Changing a nanobody against albonoursin synthase

The target is bacterial albonoursin synthase: MKFIELAEKRCSIRSFKPDPVPDVLLNEVLTAGSLAPTAKNLQPFQFIVVRAESGLDALSAAYPAPFLREAPVVIVVCVEAEKGWVRKRHDNKNYAEVDAAIAADHMTLAAADLGLGTCWIGAFDPGAVSEAMGLPDGVEPITMLPLGYPNMAGLAKIRKPLEDLVRYEHW

The starting binder is a nanobody, numbered sequentially rather than by an antibody scheme: QVQLQESGGGLVQAGGSLRLSCAASGSVTSIDLTGWYRQAPGKQRELVAVIEGGETAYADSVKGRFTISRDNAKNTVYLQMDSLRPEDTAVYYCNAWIEAPPFGWYWGQGTQVTVSS

Computed backbone of the complex, before any changes:
């Protein structure tokens, strides 16, 4: 499959089959995330794999979208901000969340390539998810990725025209 | 207090049409990601259509017959159901994310759709 075809195929899945995700496929998804580029190769993220009913129930209580509880696996992508690269020479921007977002998106692409589906969830209460997952101070969840076999085709993509997103030479 | 209310259900003959509406109460000004679910007697609730930011998806069983849409001015989501079959008989529920205080996911109480042969 050409990468552009994969990028078109990967979309938010809002309905999941209950079928378990085979361990080999889950490991491939996690491996894809671990191969993401990061500033200075610092890799300032952790992936929490949740598949026990109690953990899935806790995440659903924190974010009660119906499709979240349908998925047999949820991956909580966390960032350790203090371990991220900081652009100290200029503006002190911390790149840890950028690194973690790249890792998370590598996982969504790998899932789609394997015939699985995901949904990037950001609208959760971070405190509730931190409590549900027992996150220590300094560790923050950036996204939850329900993972499973799609029970429905993903949302048909609508994107701005490319010319509205591209500039040449300067602003 | 936010409540979602479905309307438009009823009894219709096979091949007929119905339009369901999902609207929020309580001065809510923003309904975002919205799904229509259905539950037939003795079956599990299933998602049949979803809309977010103009993007839509449909279950295979209803694709080409059902159309989900949103009226931003009325803050209402519709499910147009055409070419109805007896198999579409179910209670239909809307579930929506409210992107304004109080933020969260809400369910409606459901509306019965009965398709007679």
């Amino acid at each position: 499959m050409k990468f552009i075809e994969l990028a078109e195929k990967r979309c938010s899945i809002r309905s999941f089959k209950p079928d378990p995700v085979p361990d080999v496929l889950l490991n491939e998804v996690l491996t894809a995330g671990s191969l993401a580029p990061t500033a200075k190769n610092l890799q300032p993220f952790q992936f929490i794999v949740v598949r026990a009913e109690s953990g899935l129930d806790a995440l659903s209580a924190a974010y009660p979208a119906p499709f979240l509880r349908e998925a047999p696996v949820v991956i909580v992508v966390c960032v350790e901000a203090e371990k991220g690269w900081v652009r100290k020479r200029h503006d002190n921007k911390n790149y840890a969340e950028v690194d973690a977002a790249i890792a998370a998106d590598h996982m969504t692409l790998a899932a789609a390539d394997l015939g699985l589906g995901t949904c990037w969830i950001g609208a959760f209460d971070p405190g509730a998810v931190s409590e549900a997952m027992g996150l220590p101070d300094g560790v923050e969840p950036i996204t939850m990725l329900p993972l499973g076999y799609p029970n429905m085709a993903g949302l048909a993509k609508i994107r701005k025209p490319l010319e509205d997103l591209v500039r040449y030479e300067h602003w | 207090q936010v409540q979602l209310q479905e309307s438009g259900g009823g009894l219709v003959q096979a091949g007929g049409s119905l339009r369901l509406s999902c609207a929020a109460s309580g001065s809510v000004t923003s309904i975002d990601l919205t799904g229509w679910y259905r539950q037939a007697p003795g079956k599990q609730r299933e998602l049949v259509a979803v809309i977010e930011g103009g993007e839509t998806a449909y279950a295979d069983s209803v694709k080409g017959r059902f159309t989900i849409s949103r009226d931003n001015a009325k803050n209402t989501v519709y499910l147009q159901m055409d070419s109805l079959r007896p198999e579409d008989t179910a209670v239909y529920y809307c579930n929506a994310w409210i992107e304004a205080p109080p933020f969260g996911w809400y369910w409606g109480q459901g509306t019965q759709v009965t398709v007679s042969s």

Every structure and effect on binding here is a computed prediction, not a measurement.

Does p.Tyr58Trp, in the binder's CDR2, disrupt association with the target? Result: yes, predicted association is weakened. Tyrosine only grazes target Met152, whereas tryptophan lies against Ala153, Gly154 and Leu155 and makes a backbone hydrogen bond to Ala153. But binder Leu47 and Val50 leave target Arg14, and binder Glu55 leaves Leu155. The larger ring may gain its contacts at its neighbours' expense.

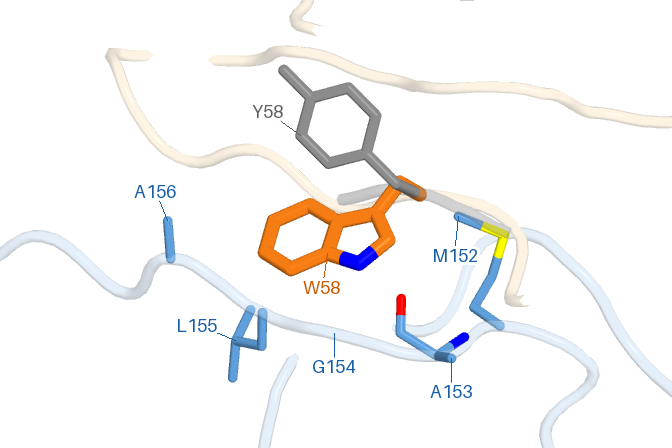
p.Tyr58Trp beside target Met152 to Ala156, with the old side chain gray, the new one orange and the target blue. Here and below, any dashes link polar atoms that lie close in one sampled model; the discussion ignores those that don't recur across predictions.

Assume p.Asn95Pro is introduced in CDR3. Is binding predicted to drop? Result: yes, sharply. Asparagine rests against target Pro66, while the proline candidate has no reliable placement on the target. Proline restricts the backbone and lacks an amide hydrogen, so it may distort the base of CDR3.

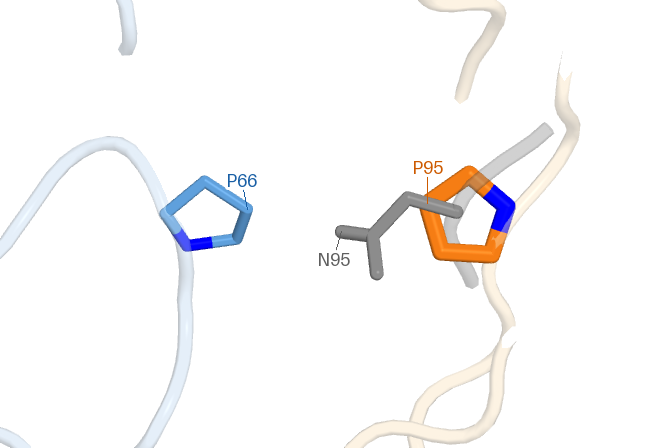
p.Asn95Pro with target Pro66.

Would a candidate with p.Gly53Ser in CDR2 and p.Asn95Ser bind better or worse than the current lead, still the starting design? Result: worse, as modelled. Position 53 only brushes target Ile158 either way. The shorter Ser95 largely lets go of target Pro66, and binder Trp105 picks up that proline while losing its hydrogen bond to target Tyr63. That loss may matter, though neither change is tested alone.

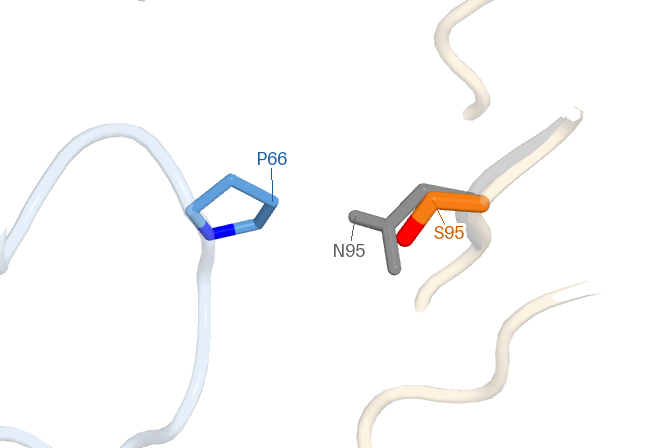
p.Asn95Ser with target Pro66.

Does p.Ala57Lys, in CDR2, disrupt association? Result: yes, the predicted disruption is severe. Alanine's methyl group sits against target Met152 and Leu155, but with lysine no dependable pose emerges. A long, charged side chain probably cannot fit this close, nonpolar spot.

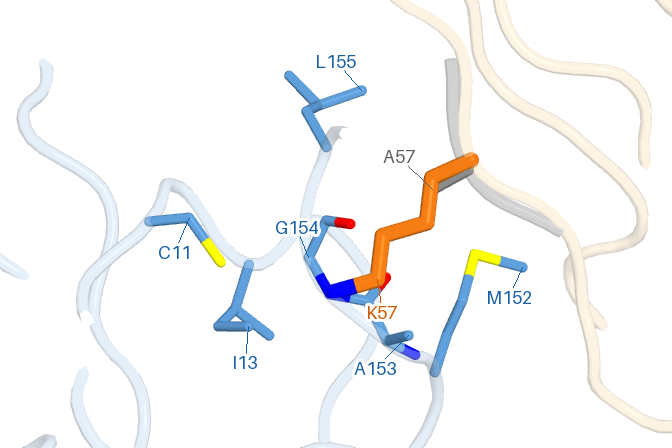
p.Ala57Lys laid onto the earlier design's pose, near target Cys11, Ile13 and Met152 to Leu155.

Suppose CDR2 receives p.Glu55Gln. Is binding predicted to drop? Result: no, it is predicted to rise, and this candidate becomes the current lead. Like glutamate, glutamine lies along target Leu155 to Ile158 and hydrogen bonds to the backbone of Ile158. The salt bridge to target Arg159 becomes a neutral hydrogen bond, and binder Ala57 loses touch with Met152. The contacts do not explain the gain, though an amide may be cheaper to shield from water than a charged group.

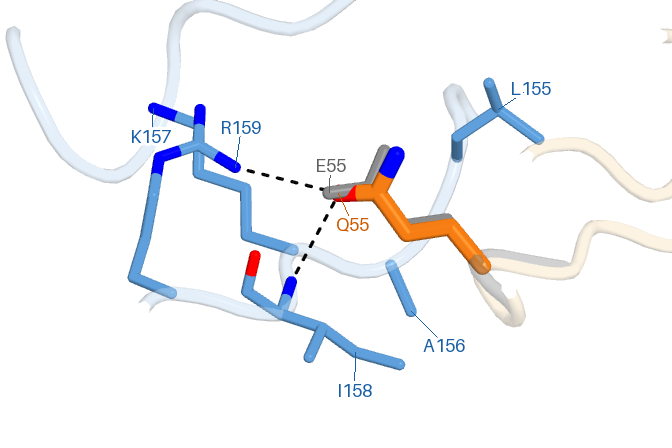
p.Glu55Gln alongside target Leu155 to Arg159.

Would a candidate carrying p.Tyr58Phe and p.Asn95Ile bind the target better or worse than the current lead? Result: worse, according to the prediction. Phe58 skims target Met152 as tyrosine does, Ile95 keeps the contact with Pro66, and binder Ala57 regains Met152. Yet binder Trp105 again loses its hydrogen bond to target Tyr63. Both candidates losing it so far replace Asn95, hinting that asparagine helps position Trp105, but each carries a second change.

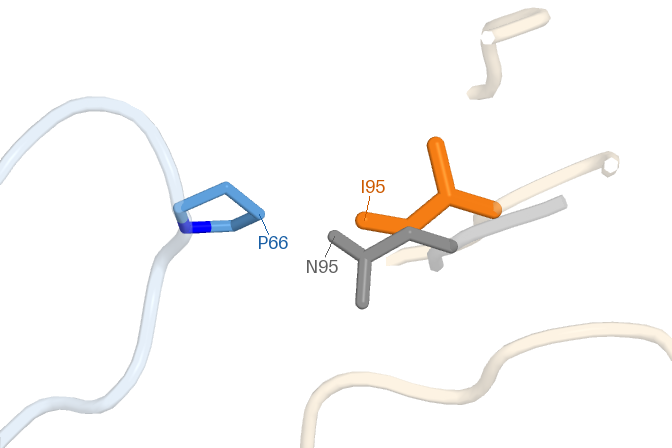
p.Asn95Ile with target Pro66.

Do p.Glu52Phe and p.Gly54Ser, both in CDR2, disrupt association? Result: yes, computed association suffers. Phe52 trades glutamate's salt bridge with target Arg14 for contact with Leu155, while position 54 stays at the fringe of Ile158. Binder Gln55 swaps its packing on target Ala156 for a hydrogen bond to that backbone, and binder Leu47 and Val50 come away from Arg14. Stripping that arginine of partners is a plausible cause, although the serine may contribute.

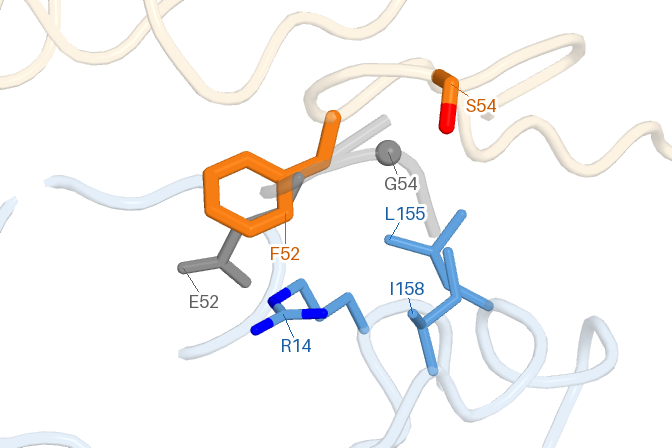
p.Glu52Phe and p.Gly54Ser with target Arg14, Leu155 and Ile158.

Assume p.Ala57Gly is introduced. Is binding expected to drop? Result: yes, it is predicted to fall. Alanine leans on target Leu155, whereas glycine scarcely reaches it or Met152, and binder Val50 loses target Arg14. The methyl group seems to fill useful space, and glycine may also loosen the backbone.

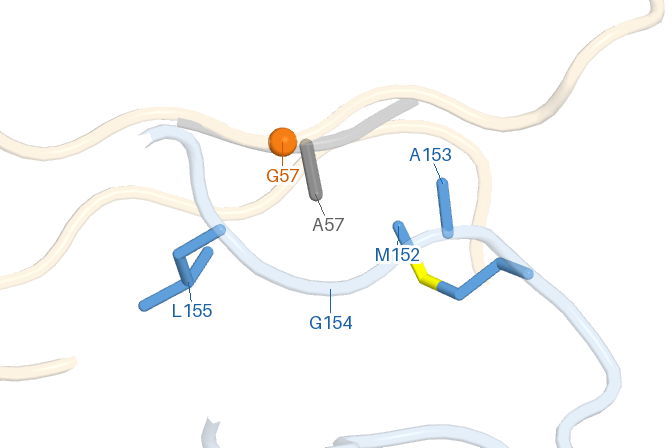
p.Ala57Gly beside target Met152 to Leu155.

Would a candidate pairing p.Leu33Glu in CDR1 with p.Trp97Leu in CDR3 bind better or worse? Result: better, by prediction, and both changes join Gln55 in the current lead. Leu33 touches target Arg14 and Phe67; glutamate gives up Phe67 but stays against Arg14 and forms a salt bridge with it, replacing the one from binder Glu52. Leu97 largely withdraws from target Tyr63 and Ala123, which tryptophan covers, and binder Phe103 settles on Ala123. An acid suits the positive arginine, but the two changes share the credit.

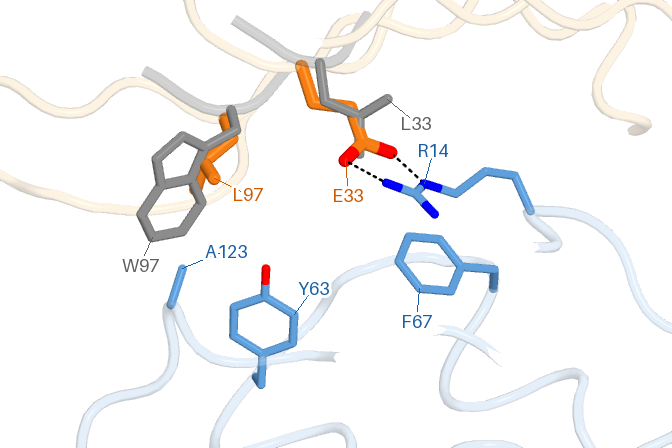
p.Leu33Glu and p.Trp97Leu with target Arg14, Tyr63, Phe67 and Ala123.

Do p.Ala57Trp and p.Tyr58Arg disrupt association? Result: yes, heavily, in the prediction. Ala57 now rests on target Gly154 and Leu155. Tryptophan instead touches Met152, Ala153 and Leu155 and hydrogen bonds to the Ala153 backbone, while Arg58 loses even tyrosine's faint contacts. Binder Glu52 regains its bridge to target Arg14, but binder Leu47 leaves Met152. Crowding at 57 would fit the lysine result, though the arginine may also hurt.

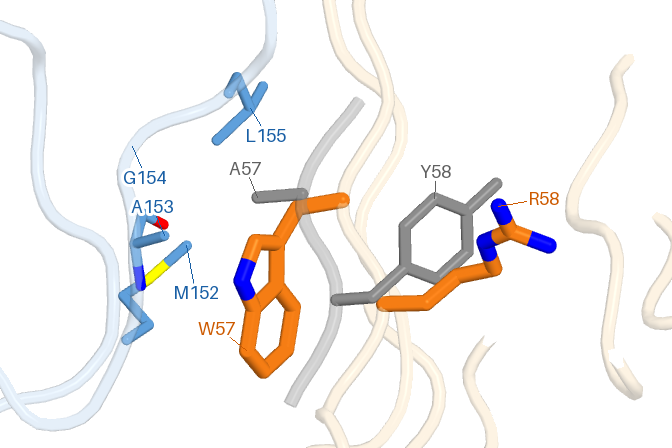
p.Ala57Trp and p.Tyr58Arg beside target Met152 to Leu155.

Suppose CDR3 receives p.Phe103Ile. Is binding predicted to drop? Result: no, it is predicted to stay about level, and the current lead is kept. Phenylalanine touches target Ala123, while isoleucine makes no lasting contact. That small nonpolar patch apparently adds little.

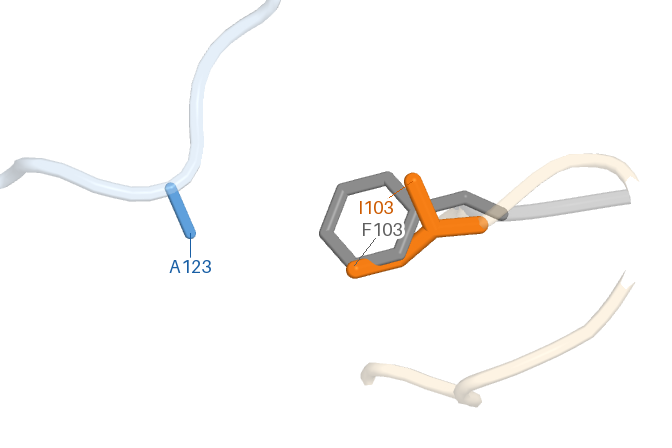
p.Phe103Ile with target Ala123.

Would a candidate with p.Glu33Leu and, in CDR3, p.Ala100Ser bind better or worse than the current lead? Result: worse, as computed. Restoring leucine recovers target Phe67 and returns the Arg14 salt bridge to binder Glu52. Binder Phe103 leaves target Ala123, and binder Trp105 loses its hydrogen bond to Tyr63. Position 100 has no stable contact as either residue, so the result points toward the value of Glu33, although serine could act through the loop's shape.

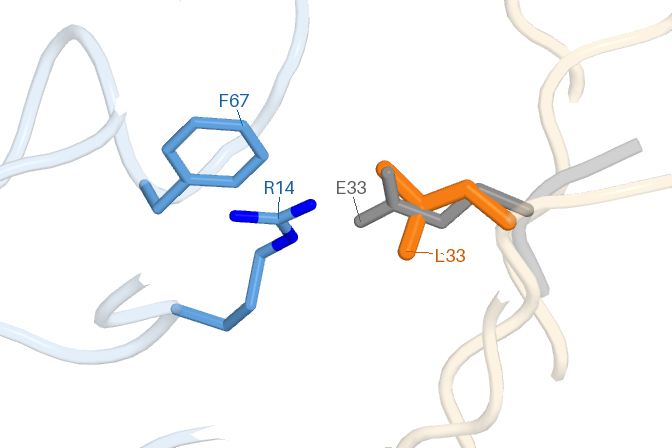
p.Glu33Leu with target Arg14 and Phe67.

Do p.Val50Leu in CDR2 and p.Trp105Ala in CDR3 disrupt association? Result: yes, the predicted loss is large. Position 50 touches target Arg14 either way. Trp105 spans target Tyr63, Pro64, Ala65 and Phe67 and hydrogen bonds to Tyr63, while alanine retains only Pro64. Binder Leu97 moves onto Tyr63 and Ala65, and binder Phe103 leaves Ala123. Losing the broad indole ring is the likelier cause, though it is not isolated.

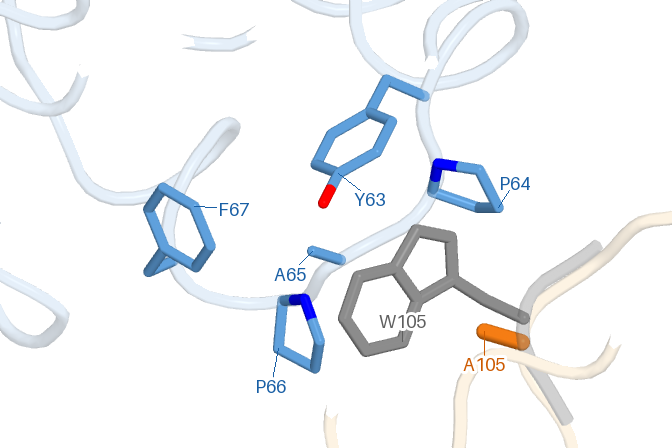
p.Trp105Ala beside target Tyr63 to Phe67.

Assume p.Ala57Ile is introduced. Is binding predicted to drop? Result: yes, steeply. Isoleucine keeps target Leu155 and exchanges Gly154 for Met152. Around it, binder Leu47 shifts from target Met152 to Ser15 and binder Glu52 engages Arg14, while binder Val50 and Gln55 lose Arg14 and Leu155, respectively. Since even a nonpolar replacement fares badly, size appears to be the constraint.

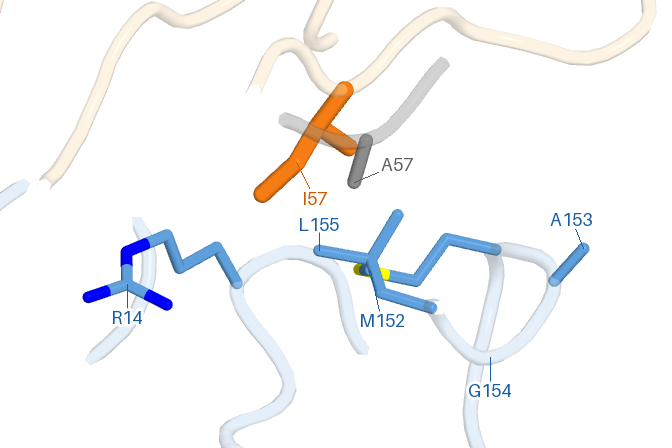
p.Ala57Ile with target Arg14 and Met152 to Leu155.

Would a candidate with p.Ala59Gly in CDR2 bind the target better or worse than the current lead? Result: neither; the prediction is about the same, and the current lead stands. Both residues merely graze target Met152, so this methyl group seems dispensable.

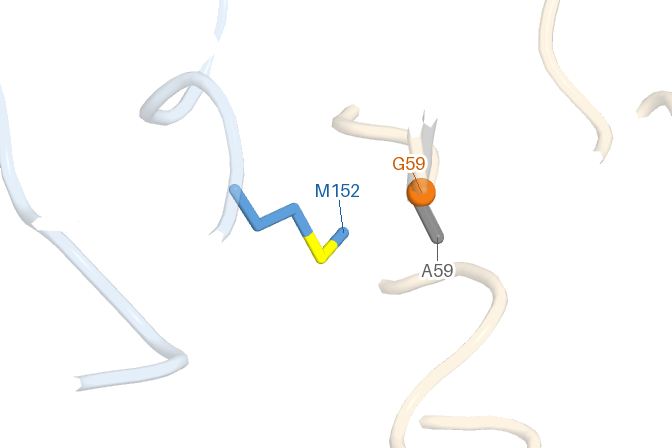
p.Ala59Gly with target Met152.

The best design overall carries p.Leu33Glu, p.Glu55Gln and p.Trp97Leu, has a confidently modelled interface, and is predicted to bind far better than the start: QVQLQESGGGLVQAGGSLRLSCAASGSVTSIDETGWYRQAPGKQRELVAVIEGGQTAYADSVKGRFTISRDNAKNTVYLQMDSLRPEDTAVYYCNALIEAPPFGWYWGQGTQVTVSS

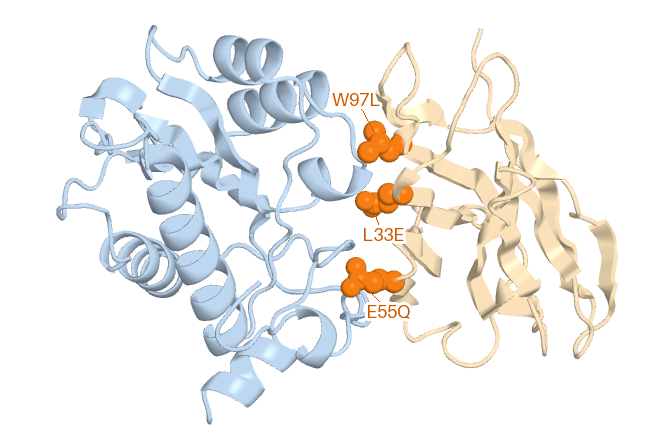
The final complex, target pale blue and binder pale orange, with side chains that differ from the start as orange spheres.

What, then, does this target want? At target Arg14, the predictions favor an acidic partner, preferably binder Glu33, with the nonpolar Leu47 and Val50 alongside. Glu33 arrives together with the smaller Leu97, so their separate worth is uncertain.

Along the target loop from Met152 to Arg159, they favor neutral, hydrogen-bonding glutamine at binder position 55 and alanine at 57, with Thr56 between them pairing backbone to backbone with target Ala156. Position 57 appears to need a methyl group and no more.

Across target Tyr63 to Phe67, they favor a broad aromatic hydrogen bond donor, binder Trp105, with binder Tyr37, Asn95 and Trp107 gathered on target Pro66. Binder positions 59 and 103 tolerate the changes tried.

The predictions argue against glycine or bulk at binder position 57, tryptophan at 58, proline at 95, and changes that cost Trp105 its hydrogen bond to target Tyr63. New contacts alone are a poor guide when they displace those of neighbouring residues.